# A two-helix minibinder against a bacterial ankyrin repeat protein

The starting design is a 67-residue minibinder that lays two helices against an ankyrin repeat domain-containing protein from Bacillaceae.

Target sequence: MDYLKLLRAENVSGLDEYLETHDVNEEINEQSLLYWAVYENNFAFTQRLIHHGVNINKKDKLGRTALHIACYFGFYDIAELLLQHHAIADDTCFERASKGWDGHYQSEVIDLLREYVQ

Starting design: MSESEEREAFKKKAREILAVVLEQKKELRKLLKAMKKAGASKEAFDAWTEIHSKLSKAQVQLIRLAQ

Predicted structure:
Amino acid sequence: MDYLKLLRAENVSGLDEYLETHDVNEEINEQSLLYWAVYENNFAFTQRLIHHGVNINKKDKLGRTALHIACYFGFYDIAELLLQHHAIADDTCFERASKGWDGHYQSEVIDLLREYVQ
Amino acid sequence: MSESEEREAFKKKAREILAVVLEQKKELRKLLKAMKKAGASKEAFDAWTEIHSKLSKAQVQLIRLAQ
């Protein structure tokens, strides 16, 4: 069973089956399962991986967390979900949201991040 | 119009559509709060989830078109 095919098909029940025999923190193509779910803006997969105890604050080889990716792309609902489950809102999150994809200032994500820095 | 100018033109249109999608997702968040307050049915929450999923996928694809 291929995780990326499950993700593209948005097959959540298939994800539950996959995780019965695979480590939730494994990597595919040098990125975590959580990275791929966030990169595709897939709320259901992100939520399910969190439910299975994924390491929310894991950094990739470039030092990026899933929350950094969500901030850069302006994926508000993903960022909120990650923050609710204790993703770290660090200075890099604010930098990514301030100069995000195409240079956009992600104002709603910035406001969201401020709620969790306290 | 050159091919390079044609490419920048459709990317600009993709960004304009993306802005609309983002506004609709904002309204969808407001709708969810109202649905929770009203004690909406399971069928209503399932419909909301379907709409949200499709808009989230559209957001990603519009970013790809605009890059």

The binder's first helix offers basic side chains to target Asp77, Asp102 and Glu108. Its second crosses target Asn41 and reaches an aromatic patch made of Phe73, Phe75 and Trp101. Every structure and outcome here reflects a prediction model's view of the interface, not a laboratory measurement. Each trial edits the parent sequence, the best design so far.

## 1. Arg15 to Lys and Lys25 to Tyr

In the first helix, binder Arg15 and Lys25 form salt bridges with target Asp102 and Asp77, respectively. With lysine at 15 and tyrosine at 25, the design ranks about the same, and the parent sequence stays. Lys15 keeps its bridge, while Tyr25 hydrogen-bonds to target Asn41. The bridge from position 25 appears replaceable.

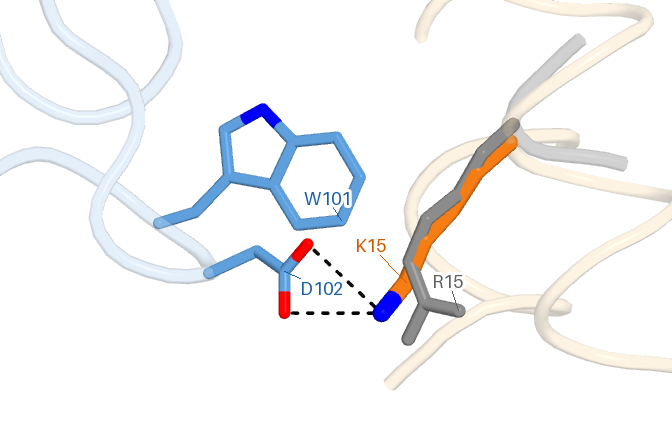
Arg15 to Lys beside target Trp101 and Asp102, with the old side chain gray, the new one orange and target residues blue. These views use one predicted model apiece and draw its polar contacts as dashes; the text follows the consensus of the predictions, so the two can differ.

## 2. His52 to Arg

Binder His52, in the second helix, rests against target Phe43 and Asp77 and hydrogen-bonds to the latter. With arginine there, the design is predicted to bind more tightly and becomes the parent sequence. Arg52 touches both residues without the hydrogen bond, and binder Lys26 loses its salt bridge to target Glu108. A long, positively charged side chain may suit this aromatic and acidic spot, although it forms no new salt bridge.

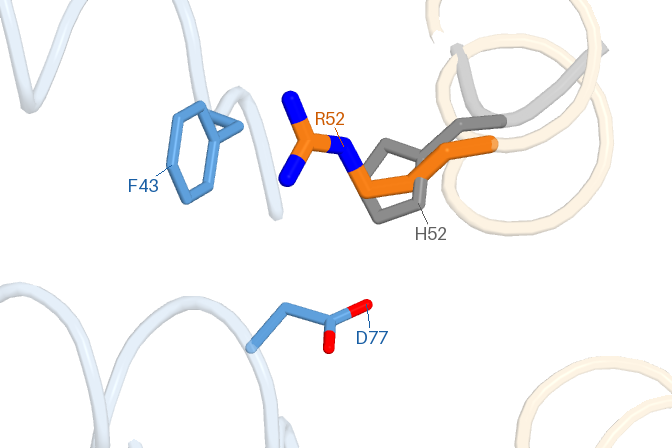
His52 to Arg beside target Phe43 and Asp77.

## 3. Arg29 to Val and Ile63 to Leu

Binder Arg29, in the first helix, lies against target Tyr76 and bridges Asp77 and Glu108; Ile63, in the second, covers the aromatic patch. Changing them to valine and leucine gives a far poorer predicted binder, which the model cannot place reliably. Valine lacks the charge and reach for those bridges, a plausible cause, though leucine may contribute.

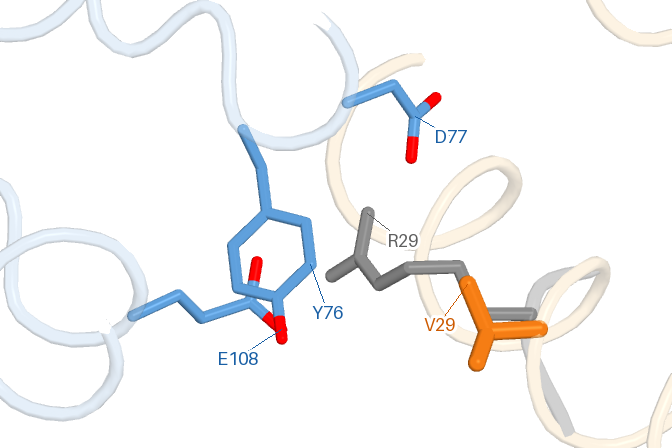
Arg29 to Val, overlaid on the earlier pose, with target Tyr76, Asp77 and Glu108.

## 4. Ile63 to Val

This edit trims one carbon from binder Ile63, which touches target Phe73, Phe75 and Trp101. The ranking is essentially unchanged, and isoleucine stays. Val63 still meets Phe73 and Trp101 but misses Phe75, and binder Val60 loses touch with target Asn41. The patch seems to tolerate a slightly smaller branched side chain.

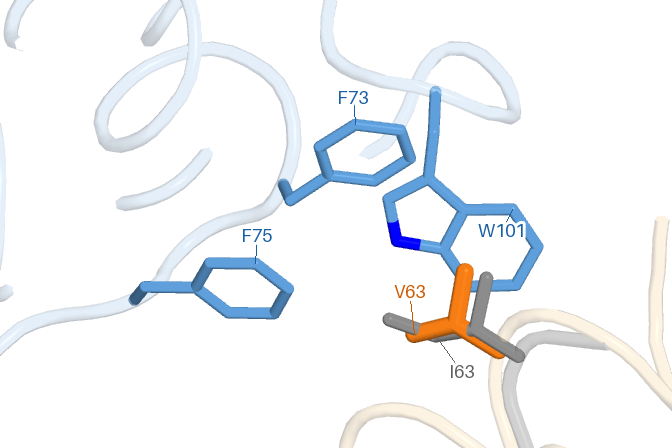
Ile63 to Val beside target Phe73, Phe75 and Trp101.

## 5. Lys25 to Glu and Arg29 to Lys

Binder Lys25 and Arg29 both pair with target Asp77, and Arg29 also reaches Tyr76 and Glu108. With glutamate at 25 and lysine at 29, the design ranks far lower. Glu25 finds no stable partner, Lys29 keeps only the Asp77 bridge, and binder Gln59 loses its hydrogen bond to the backbone of target Gly74. Both the shorter side chain at 29 and a negative charge near an acidic surface could be responsible.

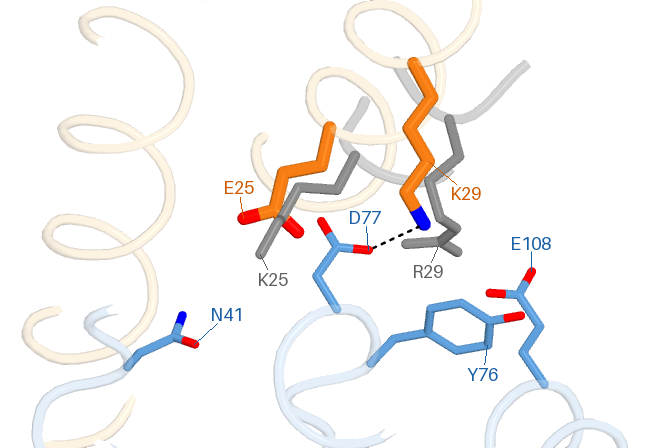
Arg29 to Lys and Lys25 to Glu, with target Asn41, Tyr76, Asp77 and Glu108.

## 6. Leu18 to Val and Val60 to Trp

Valine replaces binder Leu18, which touches target Trp101, and tryptophan replaces Val60, which sits among target Glu40, Asn41 and Phe75. By the model, this variant is much less likely to bind. Val18 retains its contact. Trp60 touches Glu40 and hydrogen-bonds to the backbone of target Tyr39, while binder Gln59 switches its backbone partner from target Gly74 to Phe73. The bulky ring may disturb its neighbor, though neither edit is tested alone.

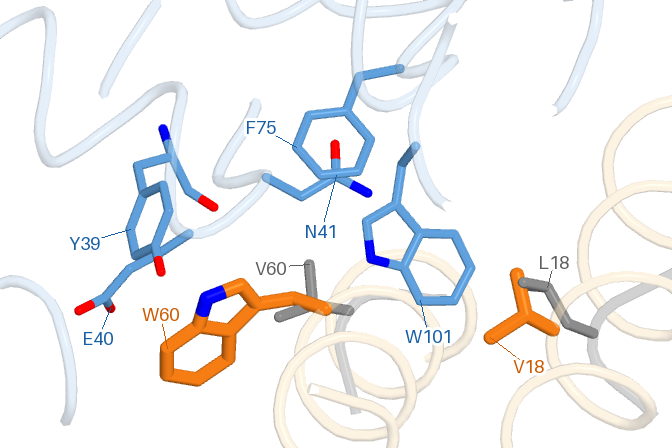
Val60 to Trp and Leu18 to Val, with target Tyr39, Glu40, Asn41, Phe75 and Trp101.

## 7. Ser41 to Pro

Binder Ser41 lies in the loop between the helices and has no lasting contact with the target. Proline leaves predicted binding about level and is not adopted. It too stays clear of the target, which probably explains the indifference.

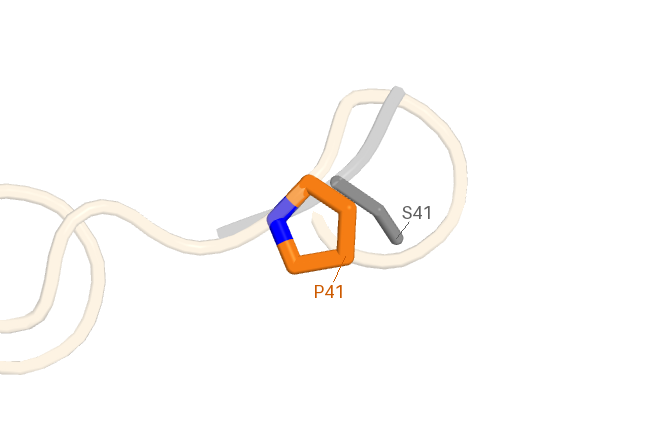
Ser41 to Pro, with no target residue near enough to draw.

## 8. Ser56 to Phe

Binder Ser56, midway along the second helix, touches target Asn41 and hydrogen-bonds to it through the binder's backbone. With phenylalanine there, the design is predicted to bind far more weakly. No dependable arrangement of the complex emerges. The helix probably passes too close to the target here to admit a ring.

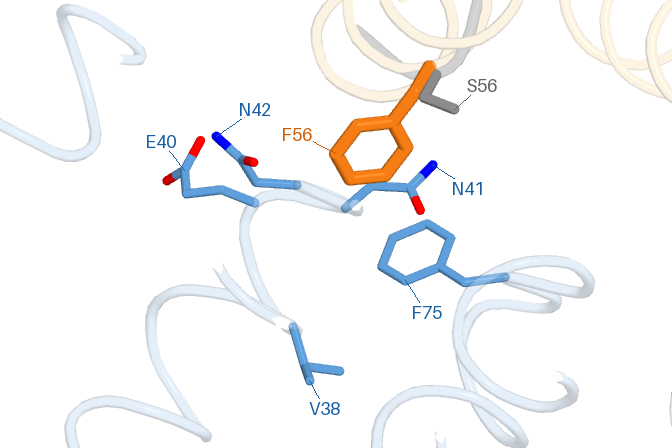
Ser56 to Phe, overlaid on the earlier pose, with target Val38, Glu40, Asn41, Asn42 and Phe75.

## 9. Lys25 to Gln and Val60 to Leu

Glutamine replaces binder Lys25, a partner of target Asp77, and leucine replaces Val60, beside target Glu40, Asn41 and Phe75. The design ranks higher, and both edits enter the parent sequence. Gln25 makes no persistent contact, Leu60 touches only Glu40, and binder Lys26 regains its salt bridge to target Glu108. Since both edited positions lose contacts, these do not readily explain the gain, and neither edit can take sole credit.

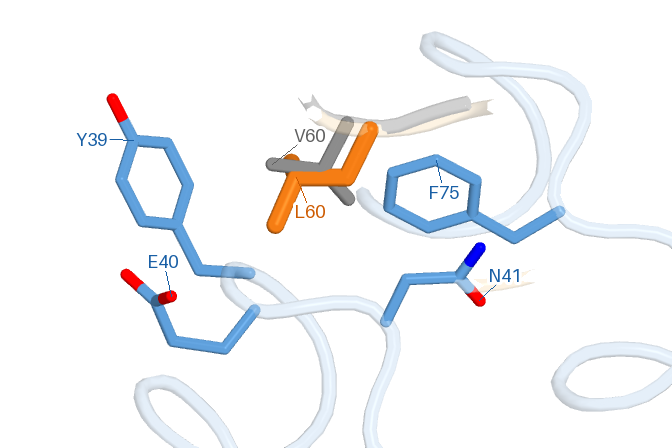
Val60 to Leu beside target Tyr39, Glu40, Asn41 and Phe75.

## 10. Arg29 to Leu and Gln59 to Val

Binder Arg29 bridges target Asp77 and Glu108, while binder Gln59 hydrogen-bonds to target Asn41 and the Gly74 backbone and leans on Phe75. Substituting leucine and valine makes a much poorer predicted binder. The binder shifts, with Leu29 against target Phe43, Asp77 and Glu80, and Val59 against Asn41 and Phe75. Binder Glu23 also comes near the like-charged target Glu108. Nonpolar contact apparently cannot replace the polar bonds that position the helices.

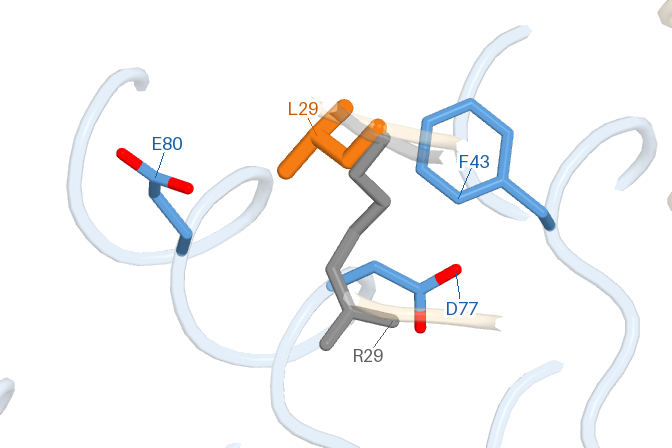
Arg29 to Leu, with the old binder overlaid on the new pose, beside target Phe43, Asp77 and Glu80.

## 11. Arg15 to Ser and Gln59 to Arg

Serine replaces binder Arg15, the partner of target Asp102, and arginine replaces Gln59, which bonds to target Asn41 and Gly74. The variant ranks far lower, and its placement is uncertain. Serine cannot form the salt bridge, and arginine may be too long for the glutamine's site; either could matter.

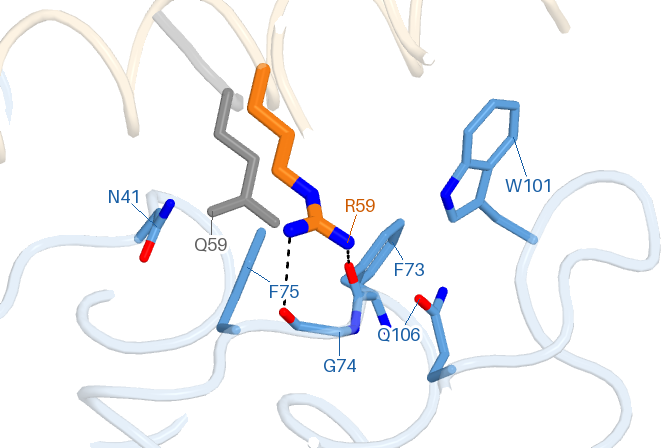
Gln59 to Arg with target Asn41, Phe73, Gly74, Phe75, Trp101 and Gln106.

## 12. Ser56 to Asp

This edit puts aspartate at binder Ser56, whose backbone bonds to target Asn41. The design is predicted to bind more weakly. Asp56 keeps that bond and presses against Asn41, but its negative charge lies near target Asp77, making repulsion a likely cost.

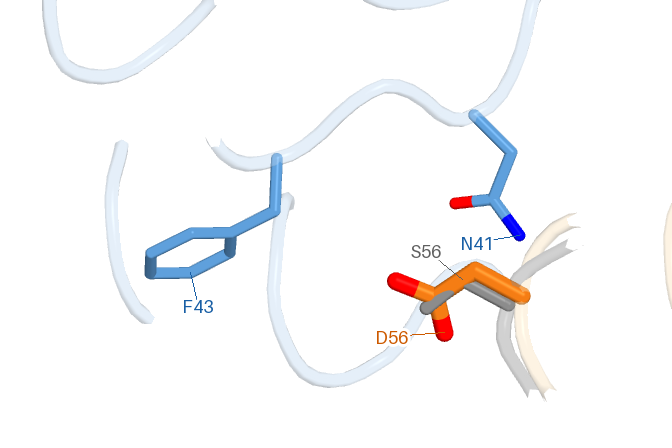
Ser56 to Asp beside target Asn41 and Phe43.

## 13. Arg15 to Pro and Leu60 to Tyr

Binder Arg15 pairs with target Asp102, and Leu60 touches target Glu40. With proline and tyrosine in their places, the model finds binding less likely. Pro15 loses the bridge and may strain the first helix, while Tyr60 rests on target Tyr39 and Glu40. The effects of the two edits cannot be separated.

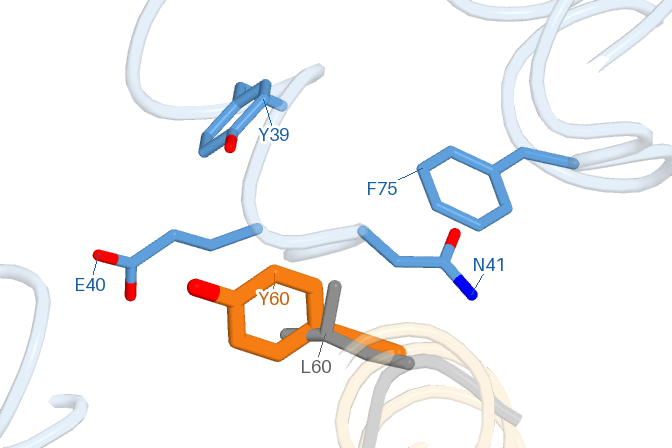
Leu60 to Tyr beside target Tyr39, Glu40, Asn41 and Phe75.

## 14. Arg29 to Lys

Lysine now replaces binder Arg29 as the only edit, at the meeting point of target Tyr76, Asp77 and Glu108. The result is a far poorer predicted binder. Lys29 keeps the Tyr76 contact and Asp77 bridge but loses Glu108. Positive charge alone seems insufficient: arginine's broad guanidinium group can probably span two carboxylates where lysine's amine reaches one. This edit could also account for much of the drop in trial 5.

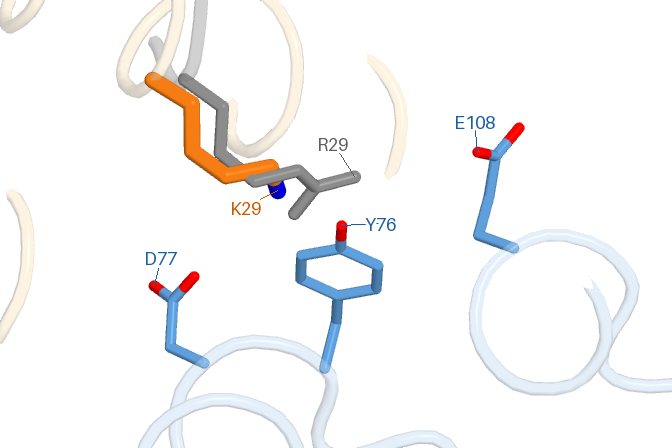
Arg29 to Lys beside target Tyr76, Asp77 and Glu108.

## 15. Arg29 to Asn

Here binder Arg29, with its bridges to target Asp77 and Glu108, gives way to asparagine. The design is much less likely to bind, by the model, and has no well-defined position on the target. A short, neutral amide presumably cannot hold the two acids.

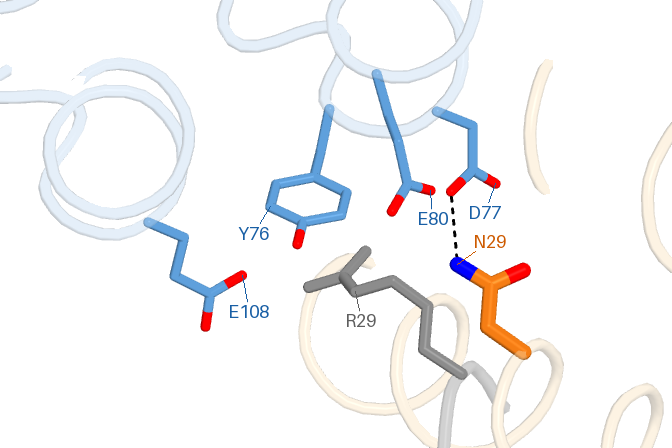
Arg29 to Asn, overlaid on the earlier pose, with target Tyr76, Asp77, Glu80 and Glu108.

## 16. Arg15 to Lys and Arg52 to Gln

Lysine replaces binder Arg15, opposite target Asp102, and glutamine replaces Arg52, which lies against target Phe43 and Asp77. This variant ranks lower. Lys15 preserves the bridge and also touches target Trp101, while Gln52 hydrogen-bonds to Asp77 but leaves Phe43. Because Lys15 is tolerated in trial 1, the loss of charge and reach at 52 is the likelier cause.

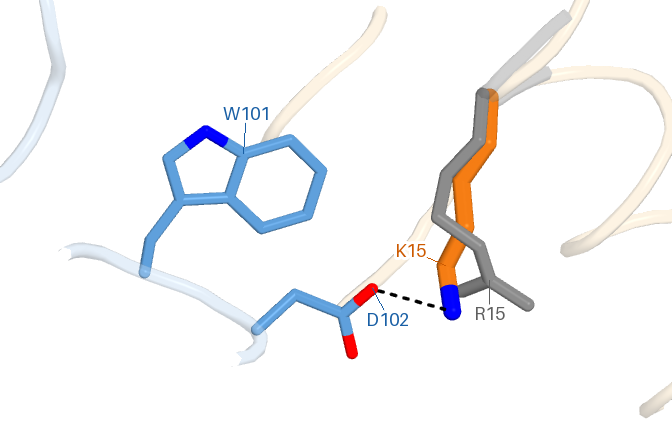
Arg15 to Lys beside target Trp101 and Asp102.

## 17. Gln59 to Leu and Gln67 to Arg

Binder Gln59 bonds to target Asn41 and Gly74, whereas the terminal Gln67 only grazes target Phe73 and Trp101. With leucine at 59 and arginine at 67, the design is predicted to bind far more weakly, and the model settles on no trustworthy complex. Leucine's inability to make those hydrogen bonds is the likelier reason, though Arg67 may share the blame.

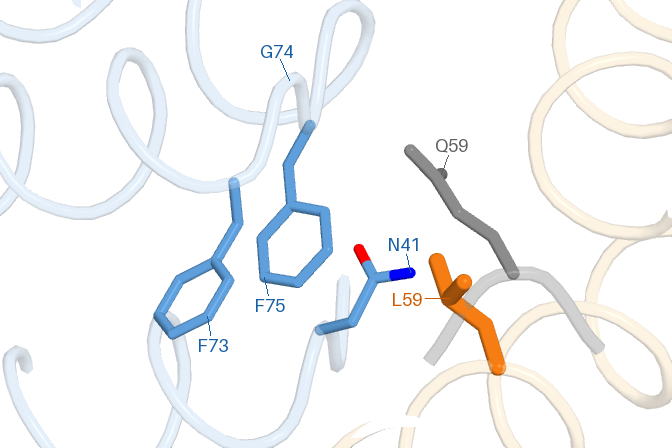
Gln59 to Leu with target Asn41, Phe73, Gly74 and Phe75.

## What this target wants from a binder

The best design comes from trial 9 and ranks far higher than the start. It carries His52 to Arg, Lys25 to Gln and Val60 to Leu, and its interface is predicted with confidence.

Final design: MSESEEREAFKKKAREILAVVLEQQKELRKLLKAMKKAGASKEAFDAWTEIRSKLSKAQLQLIRLAQ

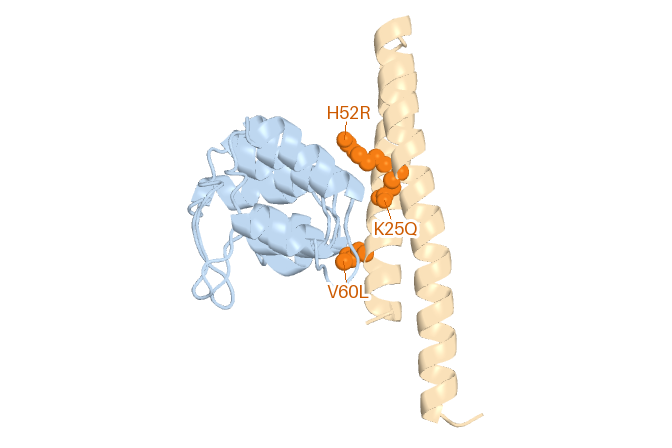
The final complex, with the target pale blue, the binder pale orange and side chains that differ from the start as orange spheres.

The predictions most clearly favor arginine at binder position 29, spanning target Asp77 and Glu108, and at 52, against target Phe43 and Asp77. They favor a small, uncharged residue at 56, where the helix passes target Asn41. Glutamine at 59 appears important for its hydrogen bonds, although it is only ever changed alongside another residue.

Moderate aliphatic side chains suit binder positions 60 and 63, with Leu18 and Ala66 adding contact with target Trp101. Binder Arg15, Lys26, Lys57 and Arg64 pair with the surrounding target acids, while position 25 needs no charge. The predictions disfavor even lysine at 29, and bulk or negative charge at 56. On the weaker evidence of paired edits, they also discourage replacing Gln59 or placing an aromatic ring at 60.